# A minibinder against a Caudoviricetes head-to-tail adaptor

A tryptophan on a strand of the target, a head-to-tail adaptor from Caudoviricetes, offered a binder both a ring to lean against and a backbone to pair with. A 69-residue minibinder covered this strand and a nearby helix. All structures and outcomes here were computed, and none was measured.

Target sequence: MTEQNPPLALTLTTSRPADAQEIDDLINGTGAMMWSWWSGWAKKTVDGVDGWEFAHDNADTEIEGAGDVTTWVSNQQIFDAAGRFIAEGRLQYDVKDVMTESIGYLDASDADVVLQYAVLGEAIFG

Starting binder: RRRHLSRKERLAYAVLAQLYYENYLEDGGEENEWIMPPSDEEVEDVLDEYSEEELEEIYEELMERRRRR

This is the structural model for those sequences.
Amino acid sequence: MTEQNPPLALTLTTSRPADAQEIDDLINGTGAMMWSWWSGWAKKTVDGVDGWEFAHDNADTEIEGAGDVTTWVSNQQIFDAAGRFIAEGRLQYDVKDVMTESIGYLDASDADVVLQYAVLGEAIFG
Amino acid sequence: RRRHLSRKERLAYAVLAQLYYENYLEDGGEENEWIMPPSDEEVEDVLDEYSEEELEEIYEELMERRRRR
Repeated sequence: MTEQNPPLALTLTTSRPADAQEIDDLINGTGAMMWSWWSGWAKKTVDGVDGWEFAHDNADTEIEGAGDVTTWVSNQQIFDAAGRFIAEGRLQYDVKDVMTESIGYLDASDADVVLQYAVLGEAIFG
Repeated sequence: RRRHLSRKERLAYAVLAQLYYENYLEDGGEENEWIMPPSDEEVEDVLDEYSEEELEEIYEELMERRRRR
């Protein structure tokens, strides 16, 4: 028997056109990669799909050093991760610029979380 | 976050990241070319050479150049 009032929610959904350059800005232009769990990255197309390859620490072991895992994600997976970050209510700065112009306006900490979402499925490091 | 970074340290990383990004864009952003983050040594050299105010000025100039692209 459940008679509880569920939490109230206002769900907002929006989308806009996106440009692959936003991802270049996110990865290279925010400082997100200053964290030691990122060892390098490269633009890479796989099976005709544009994306990025990341070298990073292995999330399953705290003993192994930086750069011992490589993961590829598509450009759309990175945008989906940014959308998830925003939907979680975590975007507190540069809201207008991020929502209307570029995800490259995210600060380094937020950009790192977005990239972890894309590459690891969750923000594991930090 | 990995650890607390001073404002000057964050500026040094930001300046170095923008310089690396400018070089990447000049090279055409080639596919399969690995890009590495700035090393701790590079950051320390920047911290030794510039004041926080100088780093702010450099960063603002770099961001202005990026906007004009």

Each step edited the best design so far, called the parent, and was compared with it.

## The target helix and the strand edge

Step 1 made Arg10Gln+Tyr21Ala in the binder's first helix. Arg10 had no steady partner, while Tyr21 hydrogen-bonded to target Gln21 and Asp25 and lay against target Asp24, Asp25, Asn28 and Gly29. The pair worsened predicted binding and was dropped. The variant could not be placed reliably on the target. The missing ring was the likelier cause, although this step did not separate the edits.

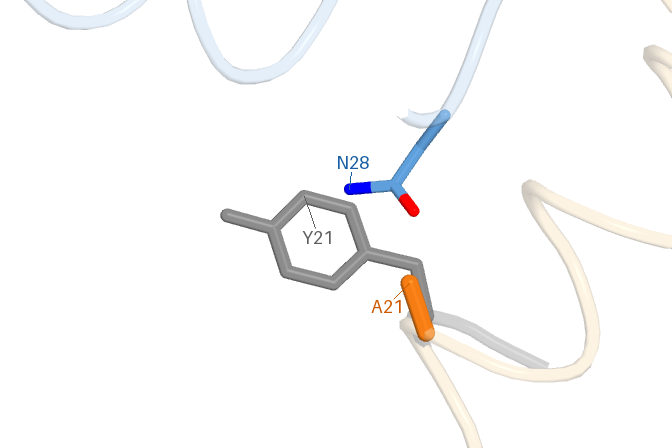
Tyr21Ala near target Asn28, with the old binder laid onto the new pose, the old side chain gray, the new one orange and the target residue blue. Each close-up shows one of several predicted models, with close polar atoms joined by dashes; only those that persist from model to model count as bonds in the text.

Step 2 made Glu30Tyr at a binder loop position with no lasting target contact. Modelled recognition of the target about equalled that of the parent, which stayed. The tyrosine only grazed target Lys43. Elsewhere, binder Arg1 gained a salt bridge to target Asp57 and binder Met63 met target Tyr105, without evident benefit.

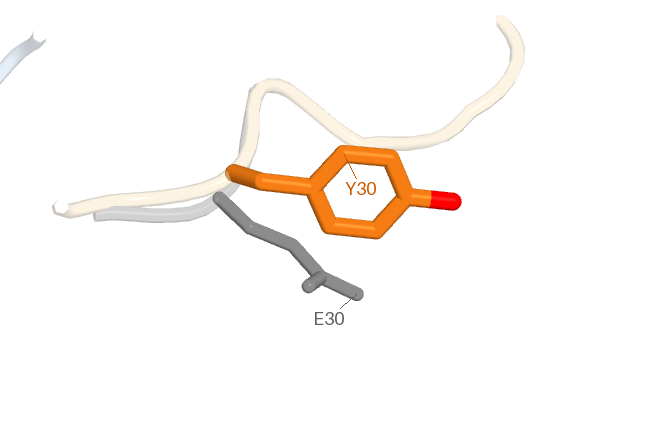
Glu30Tyr in the binder.

Step 3 made Ile35Gln. Binder Ile35 rested on target Trp41 and paired with it backbone to backbone. As far as predicted binding went, the edit was neutral, and it was set aside. Glutamine kept both interactions and added a hydrogen bond to target Asn28. Backbone pairing needs no particular side chain, which may explain the tolerance.

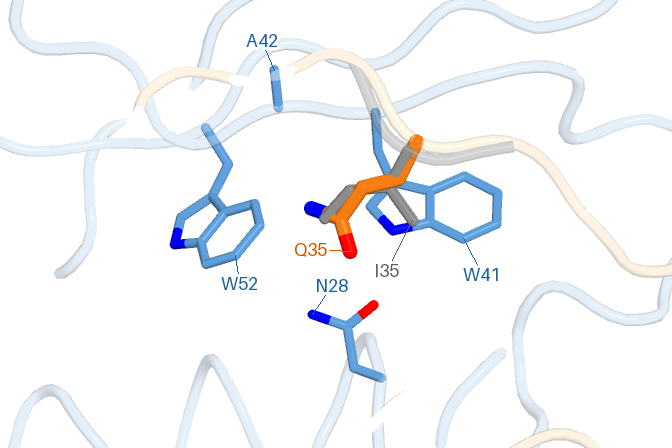
Ile35Gln with target Asn28, Trp41, Ala42 and Trp52.

## The first and third binder helices

Step 4 made Arg10Gln alone, where the binder's arginine had no stable contact. The edit appeared neutral in the prediction and was not kept. Glutamine found no partner either, though binder Leu5 now touched target Trp35. This pointed to Tyr21Ala as the cause of the loss in step 1.

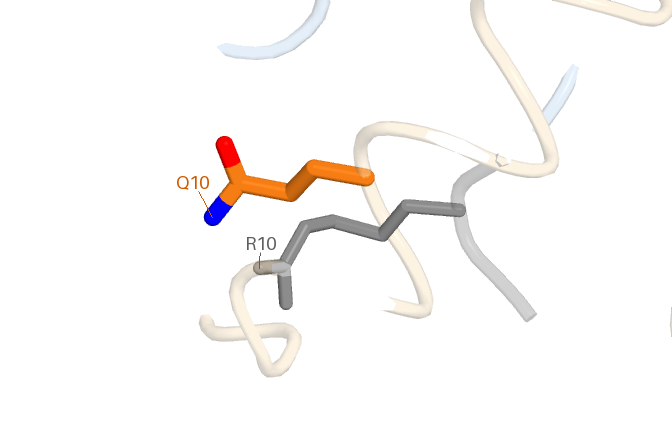
Arg10Gln in the binder.

Step 5 made Glu30Tyr+Arg66Met. Binder Glu30 was unengaged, while Arg66, in the third helix, lay on target Asp25 and Gly29 and hydrogen-bonded to the Gly29 backbone. Owing to the pair, the modelled complex strengthened, and this variant became the parent.

Met66 gave up the hydrogen bond but extended its packing to target Gly104, while Tyr30 made no steady contact. Binder Arg10, Tyr59 and Arg67 gained contacts with target Trp35, Thr30 and Tyr105 respectively, and binder Glu31 let go of target Lys44 and Thr45. Since Glu30Tyr alone had been neutral, methionine probably drove the gain, perhaps by fitting over the backbone that glycines leave exposed.

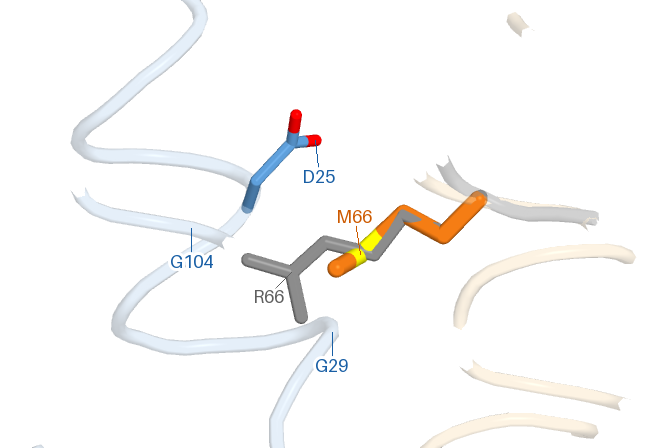
Arg66Met with target Asp25, Gly29 and Gly104, the old binder overlaid on the new pose.

Step 6 repeated Arg10Gln, with the binder's arginine now against target Met34 and Trp35. The edit left expected affinity about unchanged, and the parent stayed. Glutamine touched only Met34, which binder Leu5 also reached, so the Trp35 contact seemed dispensable.

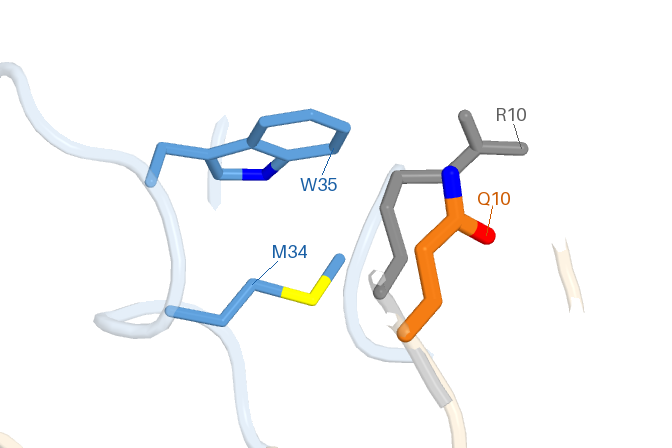
Arg10Gln with target Met34 and Trp35.

Step 7 made Tyr21Ala alone, removing the binder ring that lay along the target helix and bonded to its Gln21 and Asp25. This greatly worsened predicted binding and was discarded. No dependable pose emerged, presumably because a methyl group could replace neither the broad packing nor the hydrogen bonds.

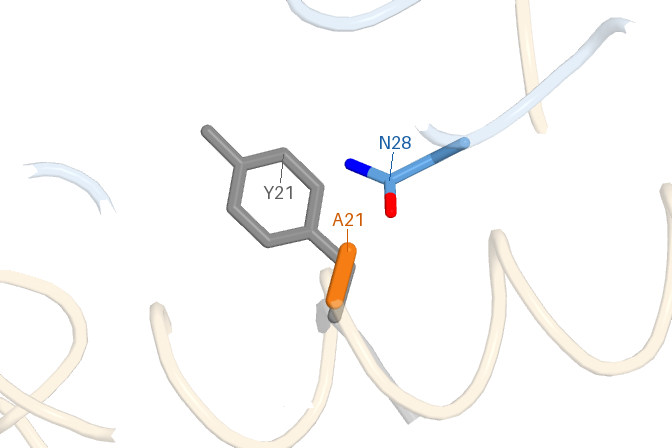
Tyr21Ala near target Asn28, the old binder overlaid on the new pose.

## The binder loop and the patch around target Tyr105

Step 8 made Glu31Pro in the binder loop, where glutamate only brushed target Lys43. Computed recognition improved over the parent, and the edit was carried forward. Proline had no steady target contact, so contacts did not explain the gain. It may have stiffened the loop leading to binder Trp34.

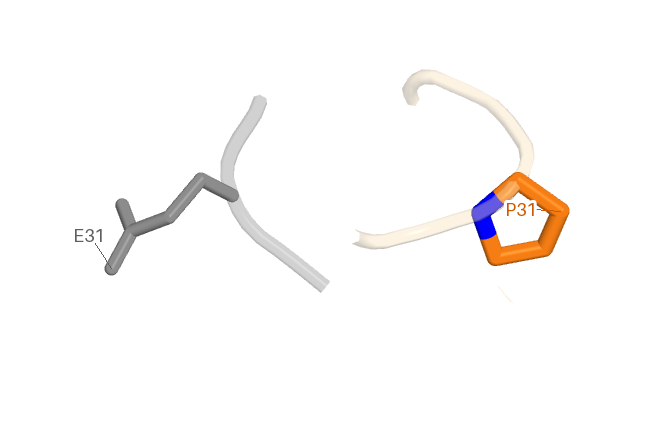
Glu31Pro, with the old binder overlaid on the new pose.

Step 9 made Ala14Ser+Tyr59Ile+Arg67Val. Binder Ala14 lightly touched target Gly31 and Met34, and binder Tyr59 hydrogen-bonded to the backbones of target Thr30 and Ala108. Binder Arg67 lay on target Tyr105 and bonded to its backbone. For predicted binding, the combination was severely detrimental, and it was dropped. The binder's placement became uncertain. Isoleucine and valine side chains cannot hydrogen-bond, a plausible cause, but no edit was isolated.

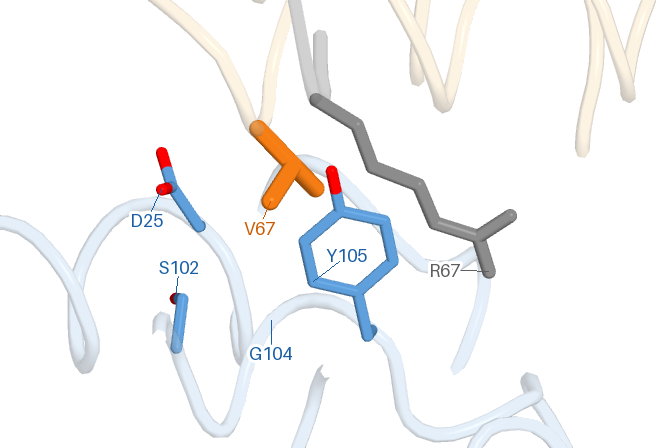
Arg67Val with target Asp25, Ser102, Gly104 and Tyr105.

Step 10 made Tyr30Gln+Tyr59His+Arg67Ser. In this parent, binder Tyr30 rested on target Lys43, while Tyr59 and Arg67 held the same target backbone groups as before. The set appeared to compromise modelled binding badly and was rejected. There was no trustworthy pose to inspect. The shorter polar side chains may have lacked reach. Both this step and step 9 altered binder positions 59 and 67, which cast suspicion on that pair.

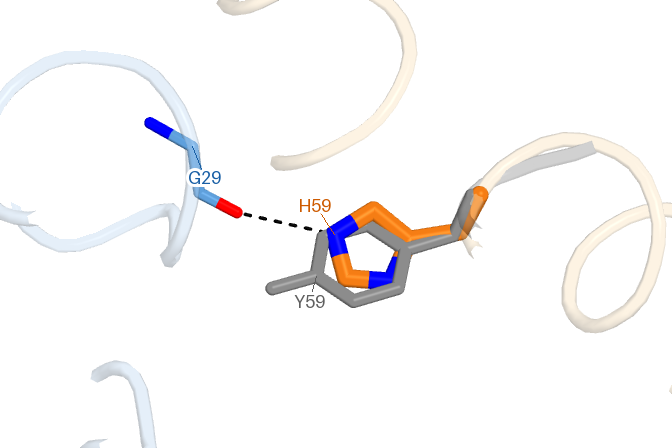
Tyr59His near target Gly29, the old binder overlaid on the new pose.

Step 11 made Trp34Val. Binder Trp34 spread across the target's strands, over Gly40, Trp41, Ala42, Glu53, Phe54 and Ala55. With this edit the predicted complex weakened sharply, and the parent stayed. The variant had no reliable placement. A small, branched valine probably could not cover the surface that the flat indole had.

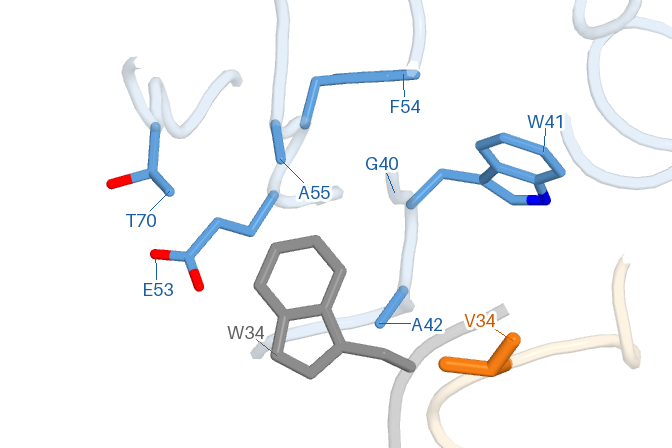
Trp34Val with target Gly40, Trp41, Ala42, Glu53, Phe54 and Ala55.

## Around target Asp25 and Gly29

Step 12 made Met66His, where the binder's methionine sat on target Asp25 and Gly29. The edit raised expected affinity and gave a new parent. Histidine kept that packing and hydrogen-bonded to the backbone of target Gly104, although binder Pro37 lost touch with target Trp41. A compact ring able both to pack and to bond may have suited this spot.

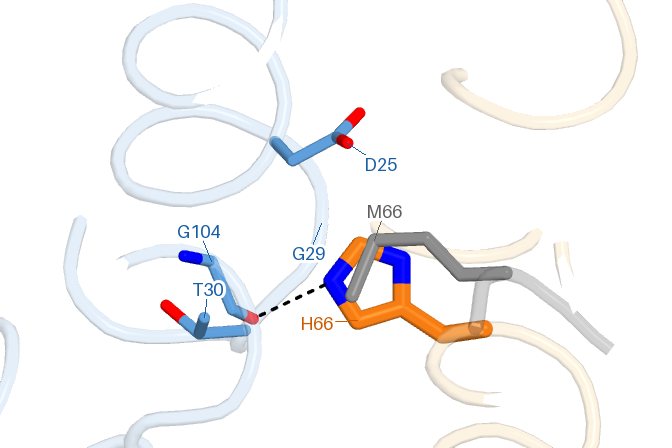
Met66His with target Asp25, Gly29, Thr30 and Gly104.

Step 13 made Ala17Val+Ile35Gln+His66Met. Binder Ala17 scarcely reached target Asn28, Ile35 paired with target Trp41, and His66 contacted target Asp25, Gly29 and Gly104. Together the edits improved predicted binding, and all were carried forward.

Val17 now sat against Asn28, Gln35 kept its hold on Trp41, and Met66 covered Asp25, Gly29 and Gly104. Binder Pro37 regained target Trp41, and binder Arg67 formed a salt bridge with target Asp94. Ile35Gln had earlier been neutral and histidine had beaten methionine, so valine's extra bulk was a tempting explanation, but it was not tested alone.

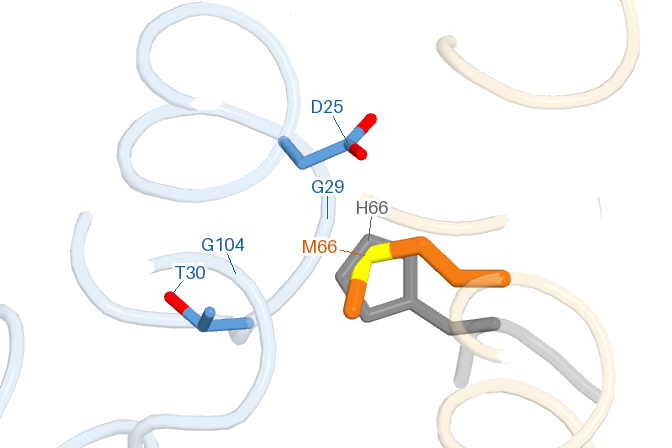
His66Met with target Asp25, Gly29, Thr30 and Gly104.

Step 14 made Tyr21Asn, with the binder's tyrosine still bonded to target Gln21 and Asp25 and lying along their helix. Modelled recognition was far poorer than in the parent, which stayed. No convincing pose was found. With both alanine and asparagine faring badly, the position seemed to need the ring's reach and area, beyond polarity alone.

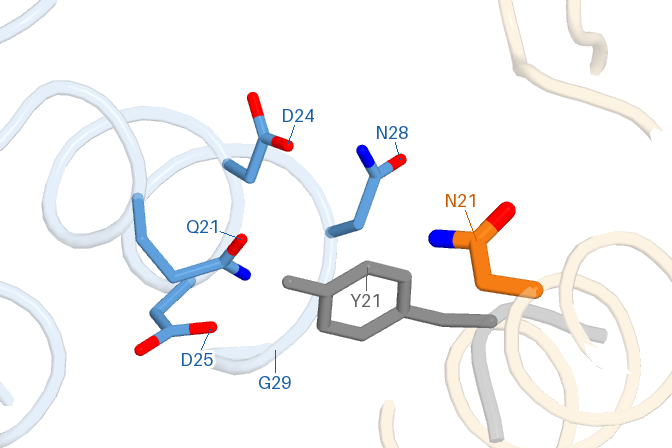
Tyr21Asn with target Gln21, Asp24, Asp25, Asn28 and Gly29.

Step 15 made Met66Asn, replacing the binder side chain that covered target Asp25, Gly29 and Gly104. The edit was highly detrimental to computed binding and was dropped. The pose was left undetermined. Asparagine was probably too short and polar to pack as methionine or histidine had.

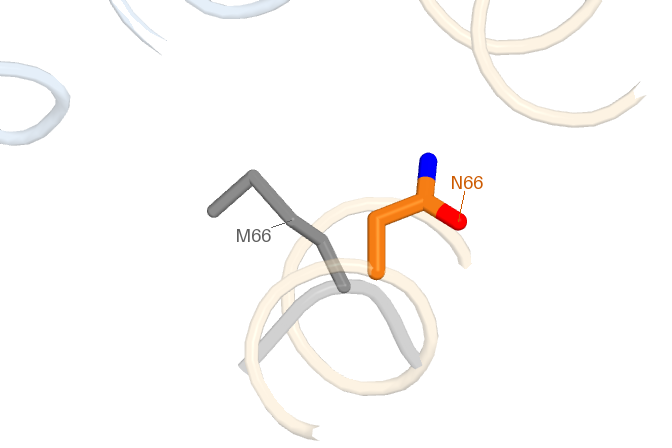
Met66Asn, with the old binder overlaid on the new pose.

Step 16 made Met66Phe+Arg67Lys. Binder Met66 covered the same patch, while Arg67 formed a salt bridge with target Asp94 and both lay on and hydrogen-bonded to target Tyr105. In the prediction, the pair appeared to compromise binding, and it was not kept.

Phe66 touched only target Gly29. Lys67 kept the salt bridge and packing but lost the hydrogen bonds, and binder Tyr59 lost its bond to target Ala108. Phenylalanine may have been too bulky, or lysine a poor substitute for arginine's branched donor group.

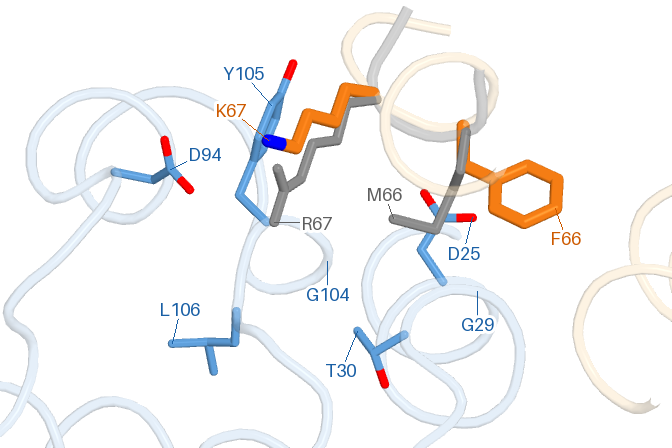
Met66Phe+Arg67Lys with target Asp25, Gly29, Asp94, Gly104 and Tyr105.

## Target Met34, Trp35 and the strand face

Step 17 made Arg10Met, where the binder's arginine leaned on target Met34 and Trp35. Owing to this edit, the modelled complex weakened, and the parent stayed. Methionine kept both contacts, and binder Arg2 gained a hydrogen bond to target Ser36. However, binder Ala14, Tyr59 and Met66 lost target Gly31, Ala108 and Gly104 respectively. Local contacts did not explain the result. Since glutamine had been tolerated, the position may prefer a polar tip.

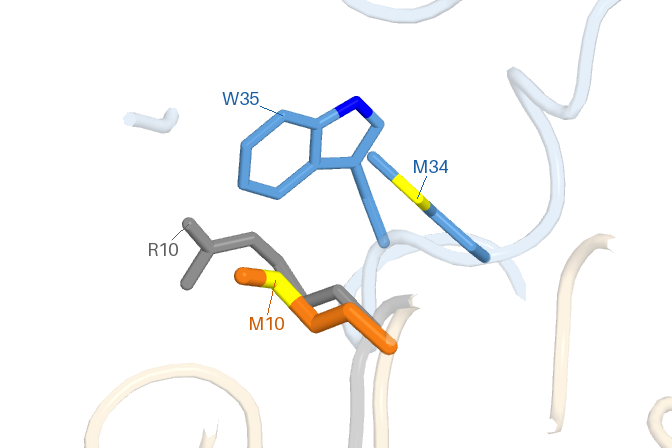
Arg10Met with target Met34 and Trp35.

Step 18 made Tyr21Ala+Trp34Val+Pro37Ser. Binder Tyr21 lay on the target helix, Trp34 on the target strands, and Pro37 on target Ser39 and Trp41. The set lowered expected affinity steeply and was discarded. No credible pose remained. The first two edits had each been very damaging alone, so nothing could be concluded about Pro37Ser.

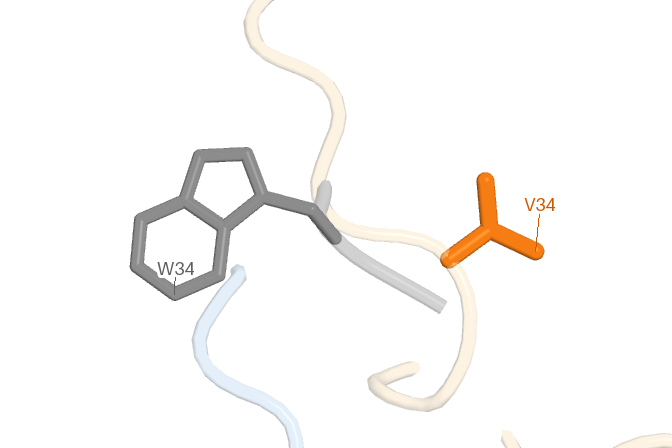
Trp34Val, with the old binder overlaid on the new pose.

## The whole interface

The best design came from step 13 and carried Ala17Val+Glu30Tyr+Glu31Pro+Ile35Gln+Arg66Met. Its predicted binding was far better than that of the start, and its interface was modelled with confidence. In this design binder Tyr30 hydrogen-bonded to target Asn28 and Trp41.

Final binder: RRRHLSRKERLAYAVLVQLYYENYLEDGGYPNEWQMPPSDEEVEDVLDEYSEEELEEIYEELMERMRRR

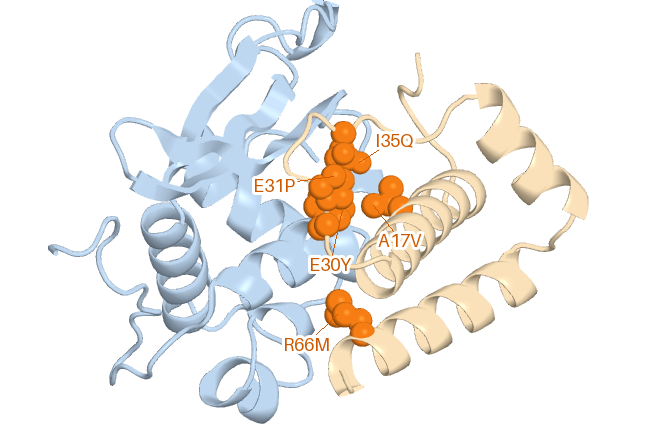
The final complex, with the target pale blue, the binder pale orange and the side chains that differ from the start as orange spheres.

The predictions favored two aromatic anchors on the binder: Tyr21 along the target helix around Asp25, and Trp34 across the target strands. Binder position 35 paired with the backbone of target Trp41 as either isoleucine or glutamine. Proline was favored at binder position 31, and valine at 17 possibly helped.

In the binder's third helix, the predictions favored histidine or methionine at 66, against target Gly29 and Gly104. They also supported keeping Tyr59 and Arg67, whose long side chains reached the target backbone, although that evidence came only from combined edits. They argued against shrinking either anchor, against asparagine at 66 or methionine at 10, and against Phe66 combined with Lys67.